Scientist: A phenylalanine on one of the target's helices faces our 67-residue minibinder. The target is a YkgJ family cysteine cluster protein from Methanogenium.

Its sequence is: MEKVHDLAEEIRKTGFQCLMCGGCCARGEDDGMLVLVSAPEIRAIMDHTGLAWDEIAEPYPEWIPAEGGGEFTLAWCLRRTEKACIFLDEQKRCTIYPARPLICRTYPFALEEGSLSVYACPGTGHTPSCSEAETLAEECIRRDSAETKDAERTREIFMTMELGPNEHAVVDSEGVKRIWVK

The starting binder is: MREVLAEIAELLVRPRRRGRPGKFRLLVKIYTQVLRNGKPNYSSLPITEDQQDVVDAVKAIIKKANQ

Predicted starting complex, target first:
């Protein structure tokens, strides 16, 4: 059974065409439109833009207590302005389009435990071309594999990390990155 | 108890969808309860119907650990 073909058919039945509305890059209610990024994705953006890490990313804002007394988070997010992702320009176009994180390449689609999930987007309900559906299916599969491998590495690091009182860190697939929270 | 915390932590590190912080927040609250109290207290948490899959996953972890 060809997984790409089956997934592409599901995407075609849903229908999708990007309307260039900028909504997926905008700040939603309650900061709901966080763009999670992996360490390799941040480095690709650094290479594309020449920007430094802390100009691109900030810690995911949900902190987890460590057994040793500190706090950590398990992801980075793209930095945002008051209104949107820092890479959304005034024409509602992405200034890093060729280097988009995988989550941005696949929105509104994602694989969740082998099944297609579709998020809210005004572009759903529009018939894509056959090649567009296959491209989206391939990107969803690639994203799922890459994010699974990244999470496995992050888990290995998390399981052996030591974090003491008053320490704050982002744990990613490269290691424990201690930060200054205030 | 340490293995339960590790299995819950694995759910925390799994790939997350854009715009879905509510399930992650619930997992962090459950993790904190287990870390500090040795067991979850679901009735103290504001769990919505769309978050029941999180609770079910944690219950499965605990059931497996008790085998």
């Amino acid at each position: 059974m060809e997984k790409v073909h089956d997934l592409a058919e599901e995407i075609r039945k849903t229908g999708f065409q990007c309307l260039m509305c900028g909504g997926c890059c905008a700040r939603g209610e309650d900061d709901g439109m966080l763009v999670l990024v992996s360490a390799p994705e941040i480095r690709a953006i650094m290479d594309h833009t020449g920007l430094a890490w802390d100009e691109i990313a900030e810690p995911y804002p949900e902190w987890i207590p460590a057994e040793g007394g500190g706090e950590f988070t398990l992801a980075w997010c793209l930095r945002r302005t008051e209104k949107a992702c820092i890479f959304l320009d005034e024409q509602k176009r992405c200034t890093i389009y060729p280097a988009r994180p995988l989550i941005c390449r696949t929105y509104p689609f994602a694989l969740e435990e082998g099944s297609l999930s579709v998020y809210a987007c005004p572009g759903t309900g529009h018939t894509p071309s056959c090649s567009e559906a296959e491209t989206l299916a391939e990107e969803c599969i690639r994203r799922d594999s890459a994010e699974t491998k990244d999470a496995e590495r992050t888990r290995e690091i998390f399981m052996t990390m030591e974090l003491g009182p008053n320490e704050h860190a982002v744990v990613d697939s490269e290691g424990v990155k201690r930060i200054w929270v205030k | 108890m340490r293995e339960v915390l590790a299995e819950i932590a694995e759910l925390l590190v799994r790939p997350r969808r854009r715009g879905r912080p509510g399930k992650f927040r619930l997992l962090v609250k459950i993790y904190t309860q287990v870390l500090r109290n040795g067991k979850p207290n679901y009735s103290s948490l504001p769990i919505t119907e769309d978050q029941q899959d999180v609770v079910d996953a944690v219950k499965a972890i605990i059931k497996k650990a008790n085998q």

Colleague: That is target Phe158, part of a site that mixes hydrophobic side chains with many acidic ones. The binder meets it with helices 1 and 2. Every structure and binding outcome we discuss is computed, not measured.

Scientist: The first step is Ala57→Lys in binder helix 3, where alanine has no steady contact with the target. What happens?

Colleague: Predicted affinity is essentially unchanged. The lysine forms a salt bridge with target Glu113, perhaps too exposed to water to add much. The starting design remains the parent, the best so far, on which the next substitution is made.

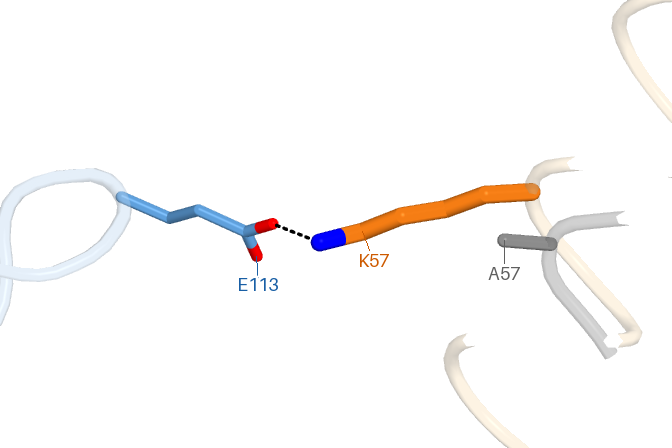
Ala57→Lys beside target Glu113, with the old side chain gray, the new one orange and target residues blue. Here and below, any dashes link polar atoms that lie close in one sampled model; some don't hold up in repeat predictions, and the text doesn't count them.

Scientist: What about Ala9→Val in helix 1 with Pro21→Lys in helix 2? Ala9 rests on target Phe158, while Pro21 makes no lasting contact.

Colleague: Predicted affinity increases greatly, and this becomes the parent. Val9 reaches target Phe72 and Leu74 as well as Phe158, and Lys21 hydrogen-bonds to the backbone of target Asp31. Binder Arg2 also gains hydrogen bonds to the target backbone at Phe158, Met159 and Met161. Valine plausibly fills hydrophobic space that alanine leaves open, but neither substitution can be credited alone.

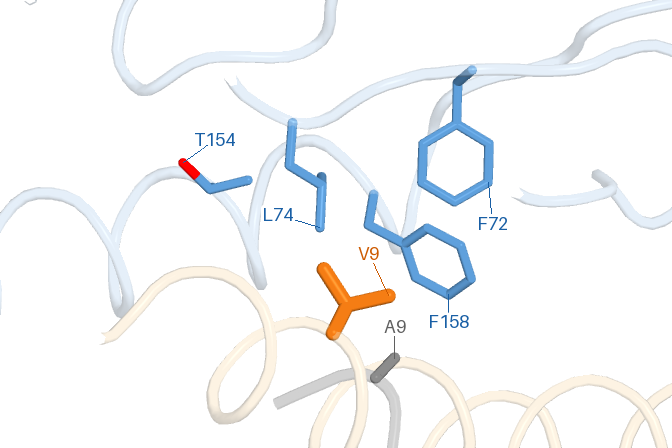
Ala9→Val among target Phe72, Leu74, Thr154 and Phe158.

Scientist: In this parent, Arg18 at the end of helix 1 lies against target Tyr119. How does Arg18→Lys fare?

Colleague: It is predicted to be harmless, with no gain. Lysine holds no steady contact, suggesting that the Tyr119 contact is dispensable.

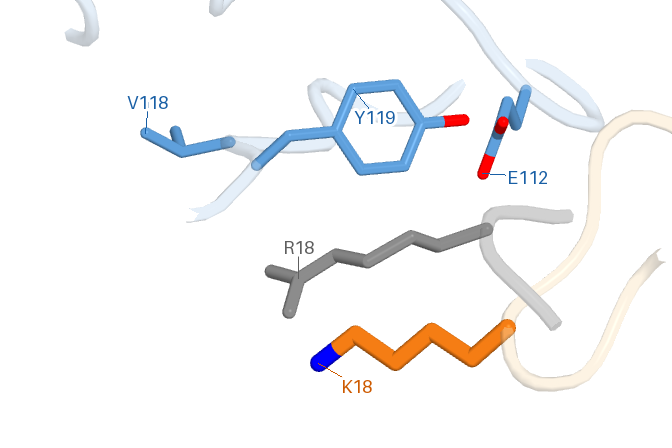
Arg18→Lys near target Glu112, Val118 and Tyr119.

Scientist: And Ala57→Lys on this parent, where the alanine again has no regular partner?

Colleague: The two designs are level by the score. The salt bridge to target Glu113 appears again without evident benefit, so alanine stays.

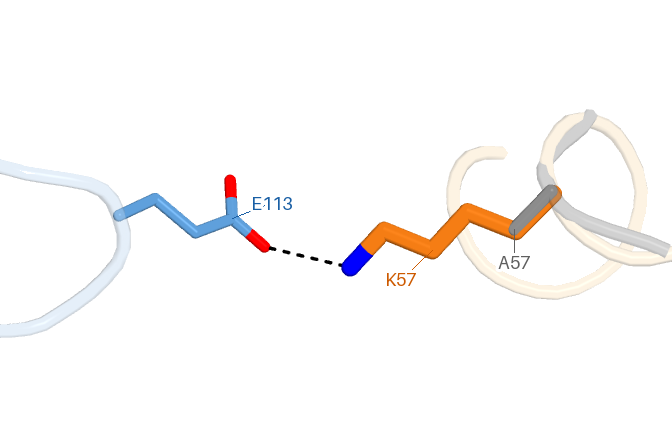
Ala57→Lys with target Glu113.

Scientist: Suppose Arg16→Lys accompanies Arg18→Lys. Arg16, also in helix 1, has no stable contact, and Arg18 touches target Tyr119.

Colleague: The pair is predicted to be tolerated, but is not carried forward. Lys16 makes a salt bridge with target Glu113, while Lys18 only grazes Glu112 and Tyr119. Both substitutions preserve positive charge, which may be why so little changes.

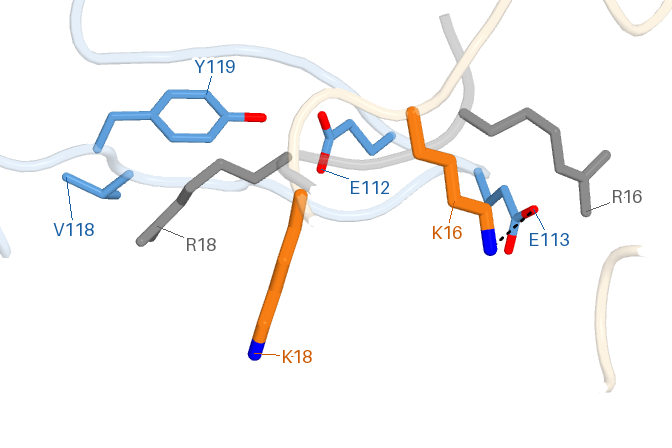
Arg16→Lys and Arg18→Lys near target Glu112, Glu113 and Tyr119.

Scientist: What if Arg18→Lys comes with Pro15→Ala instead? In helix 1, Pro15 sits against target Glu147, and Arg18 against Tyr119.

Colleague: Predicted affinity holds steady, and the parent stands. Ala15 loses its contact, and Lys18 makes a backbone hydrogen bond to target Tyr119. Binder Arg17 and Arg20 gain salt bridges while Val9 and Thr32 lose some packing, so gains and losses may cancel.

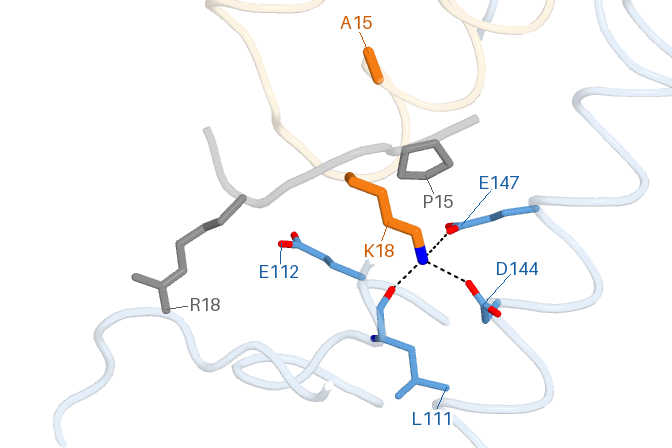
Pro15→Ala and Arg18→Lys near target Glu112, Asp144 and Glu147, with the old binder laid onto the new pose.

Scientist: Next is Leu5→Ile with Tyr31→Glu. Leu5 in helix 1 touches target Phe158. Tyr31 in helix 2 nestles against target Ile64, Pro65, Phe72 and Phe158, and hydrogen-bonds to the Pro65 backbone.

Colleague: Together they are predicted to be severely damaging and are dropped. The binder can no longer be placed reliably, so there are no new contacts to read. A charge among hydrophobic side chains is probably costly, though isoleucine's different branching could also contribute.

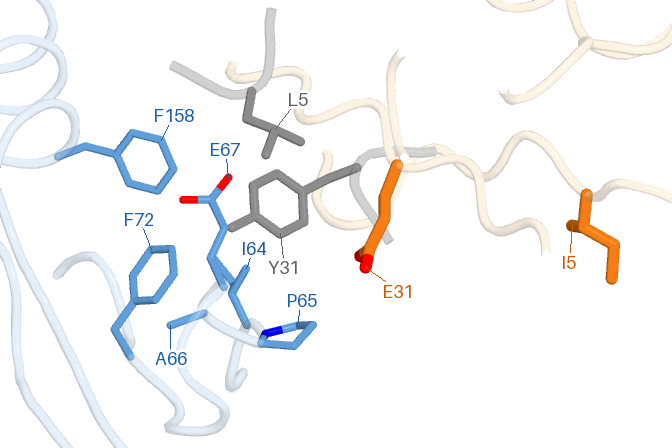
Leu5→Ile and Tyr31→Glu laid onto the parent's pose, near target Ile64, Pro65, Phe72 and Phe158.

Scientist: Binder Lys21 hydrogen-bonds to the backbone of target Asp31. What does Lys21→Arg do?

Colleague: It makes little difference to predicted binding, so lysine stays. Arginine lies along target Asp31, Leu34, Pro61 and Glu62, forming a salt bridge with Glu62. It also approaches target Arg80, whose like charge may offset those gains.

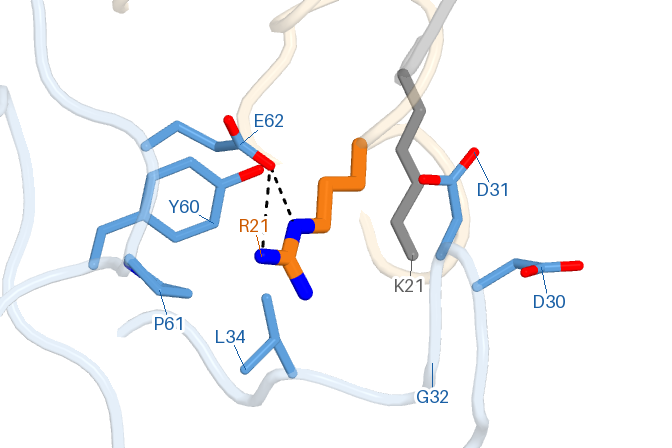
Lys21→Arg among target Asp31, Leu34, Pro61 and Glu62.

Scientist: How about Leu5→Asn with Arg25→Thr? Leu5 leans on target Phe158, and Arg25 in helix 2 pairs with target Glu62.

Colleague: Predicted affinity decreases sharply, and neither is kept. No trustworthy bound arrangement emerges. Losing a hydrophobic contact, a salt bridge or both could be responsible.

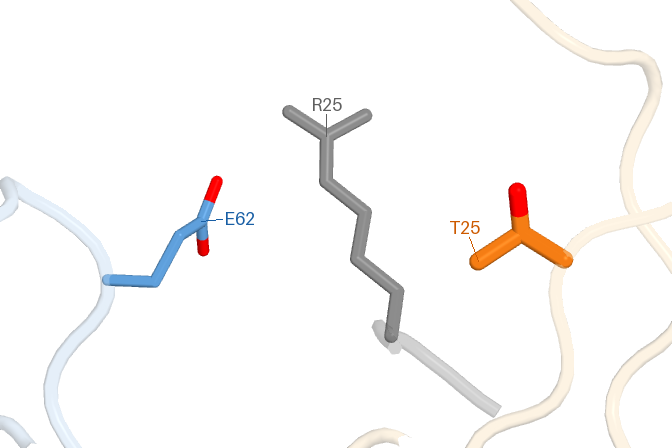
Arg25→Thr laid onto the parent's pose, beside target Glu62.

Scientist: And Leu5→Tyr alone, at that same contact with target Phe158?

Colleague: It is predicted to weaken binding greatly, so leucine remains. The binder's placement is again uncertain, but now position 5 is isolated as the cause. Tyrosine may be too bulky or polar there, and a need for leucine's shape and hydrophobicity would fit the isoleucine and asparagine variants too.

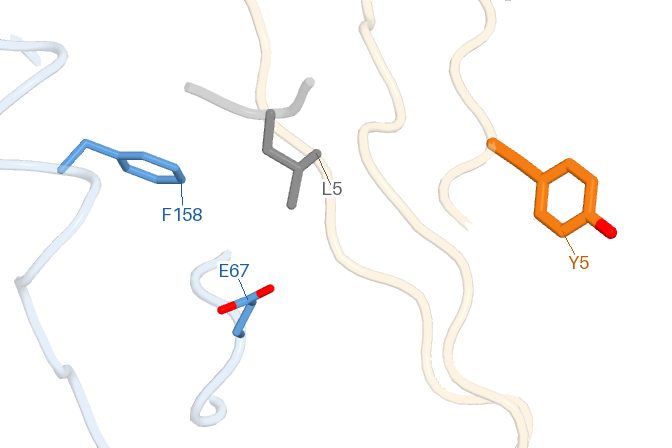
Leu5→Tyr laid onto the parent's pose, near target Glu67 and Phe158.

Scientist: Arg18→Glu reverses the charge of the residue touching target Tyr119. What follows?

Colleague: The reversal is predicted to be tolerated, without displacing the parent. Glutamate also rests on Tyr119, so positive charge seems unnecessary here.

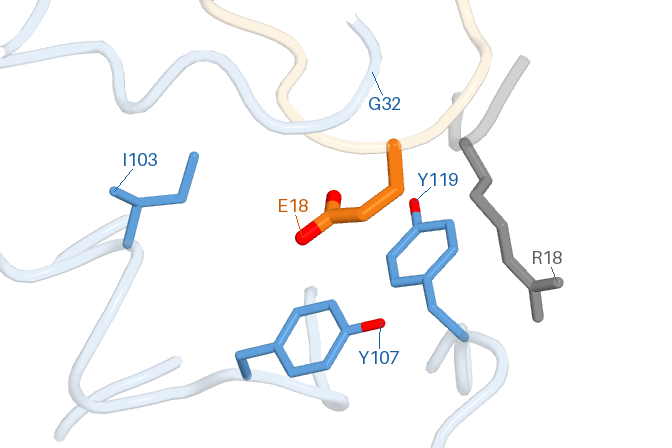
Arg18→Glu near target Ile103, Tyr107 and Tyr119, with the old binder laid onto the new pose.

Scientist: Then take Pro15→Arg with Arg18→Ser, where the old residues touch target Glu147 and Tyr119 respectively.

Colleague: The variant is neither superior nor inferior by the score, and is set aside. Arg15 forms a salt bridge with target Glu113, while Ser18 just brushes Gly32, Met33, Leu34 and Tyr119. This end of helix 1 appears to accept several arrangements.

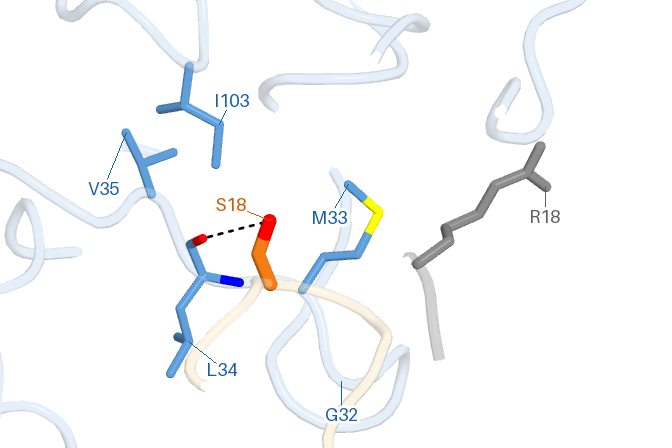
Arg18→Ser near target Gly32, Met33 and Leu34, with the old binder laid onto the new pose.

Scientist: What about Arg16→Leu? That arginine has no steady partner in the parent.

Colleague: It is predicted to strengthen binding and gives the new parent. Leu16 settles against target Leu36, Tyr60 and Leu74. Covering that hydrophobic patch is the likely benefit, consistent with lysine adding nothing in its paired step. Other contacts shift too: binder Arg14 gains a salt bridge with target Glu147, while binder Val13 leaves target Leu74.

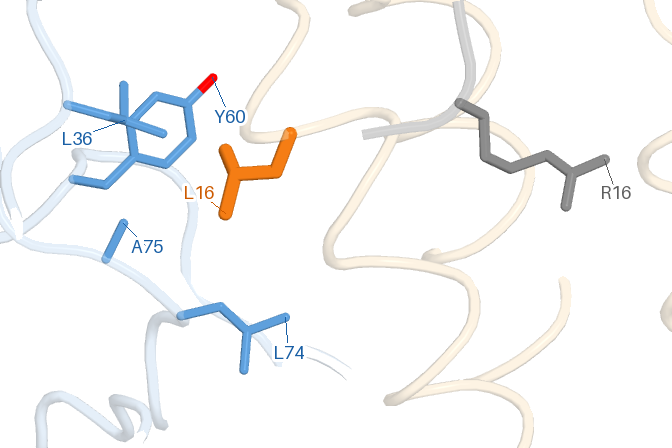
Arg16→Leu among target Leu36, Tyr60, Leu74 and Ala75.

Scientist: From there, how do Glu3→Ile and Leu35→Pro fare? Glu3 in helix 1 skims target Met159, and Leu35 in helix 2 lies on target Pro65 and Glu67.

Colleague: The combination is predicted to be very harmful and is discarded. It yields no dependable pose. Proline lacks the backbone hydrogen that a helix uses for bonding and may distort helix 2, although the isoleucine cannot be cleared of blame.

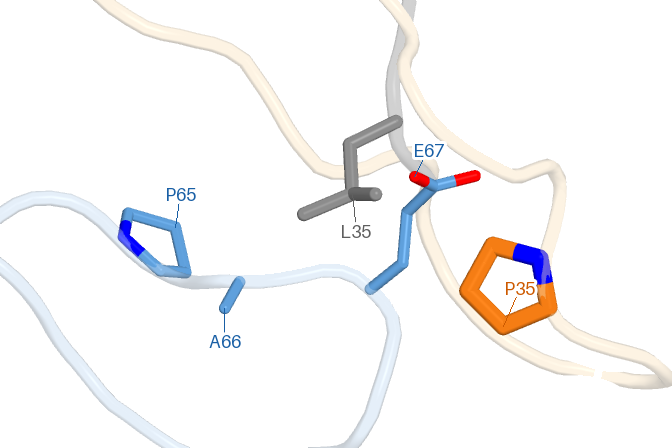
Leu35→Pro laid onto the parent's pose, near target Pro65, Ala66 and Glu67.

Scientist: Consider Glu7→Gln with Tyr31→Val. Glu7 in helix 1 touches target Arg155, and Tyr31 still meets target Ile64, Pro65, Phe72 and Phe158.

Colleague: That variant is inferior by the score, so the parent stays. Gln7 keeps the Arg155 contact, but Val31 scarcely reaches Ile64 and Pro65 and loses the backbone hydrogen bond. The missing tyrosine is the likelier cause, in line with the glutamate variant, though neither step changes it alone.

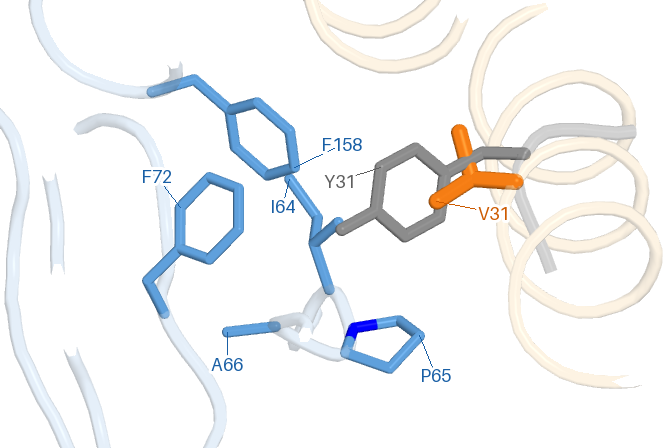
Tyr31→Val near target Ile64, Pro65, Phe72 and Phe158.

Scientist: Binder Ala57 still lacks a steady contact. What does Ala57→Lys do with Leu16 present?

Colleague: Predicted affinity hardly moves, and alanine is retained. This time lysine finds no lasting partner either, suggesting a peripheral position.

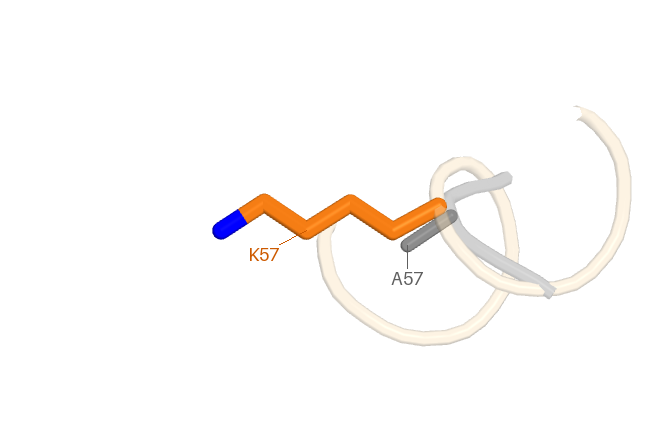
Ala57→Lys, with no target residue close enough to be drawn.

Scientist: And Arg14→Tyr in helix 1? The arginine forms salt bridges with target Asp144 and Glu147, and hydrogen-bonds to Thr148 and the Asp144 backbone.

Colleague: It is predicted to be harmless, though it is not adopted. Tyrosine only lightly touches target Leu111, Glu112 and Glu113. Added packing by binder Val9, Thr32 and Leu35 might compensate, but the contacts don't clearly explain the result.

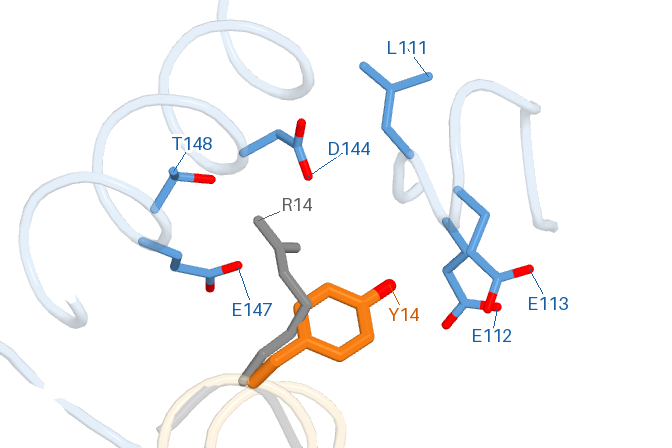
Arg14→Tyr with target Leu111, Glu112, Glu113, Asp144, Glu147 and Thr148.

Scientist: Phe24 in helix 2 lies against target Tyr60 and Glu62. What about Phe24→Leu?

Colleague: Predicted binding is about equal, leaving the parent in place. Leucine touches the same residues, so an aromatic ring seems optional.

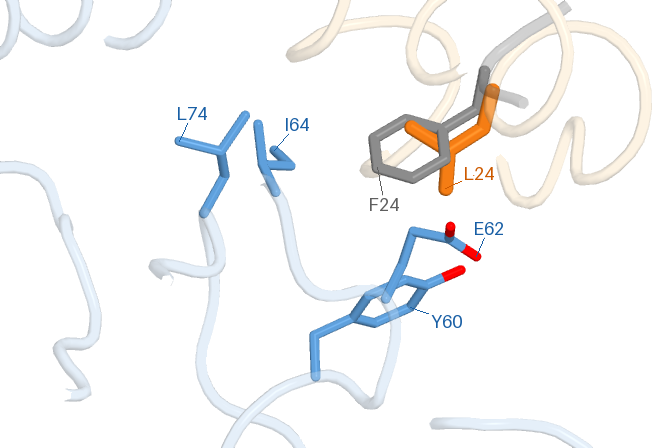
Phe24→Leu near target Tyr60, Glu62, Ile64 and Leu74.

Scientist: Which design ranks highest overall?

Colleague: The one carrying Ala9→Val, Arg16→Leu and Pro21→Lys. It is far superior to the start by the score, and its interface is predicted with confidence.

Its sequence is: MREVLAEIVELLVRPLRRGRKGKFRLLVKIYTQVLRNGKPNYSSLPITEDQQDVVDAVKAIIKKANQ

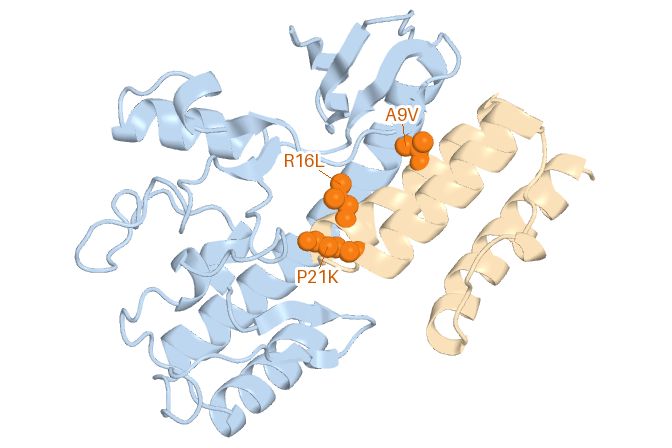
The whole final complex, with the target pale blue, the binder pale orange and the side chains that differ from the start as orange spheres.

Scientist: So what does this target want from a binder?

Colleague: The predictions favor well-fitted hydrophobic side chains on two patches. Around target Phe158, that means binder Leu5, Val9 and Tyr31, whose ring spans toward target Ile64 and Pro65, with binder Leu35 alongside. On target Leu36, Tyr60 and Leu74, it means leucine at binder position 16. Lysine or arginine at 21 suits the acidic loop near target Asp31, and phenylalanine or leucine serves at 24. Single substitutions support the leucines at 5 and 16, whereas the case for Val9, Tyr31, Leu35 and replacing Pro21 rests on paired ones.

Extra salt bridges to target Glu113 bring no predicted gain, and binder positions 14, 15, 18 and 57 accept the changes tried. The predictions argue against replacing Leu5, shrinking or charging Tyr31, or putting proline at 35, and more tentatively against giving up binder Arg25's salt bridge with target Glu62.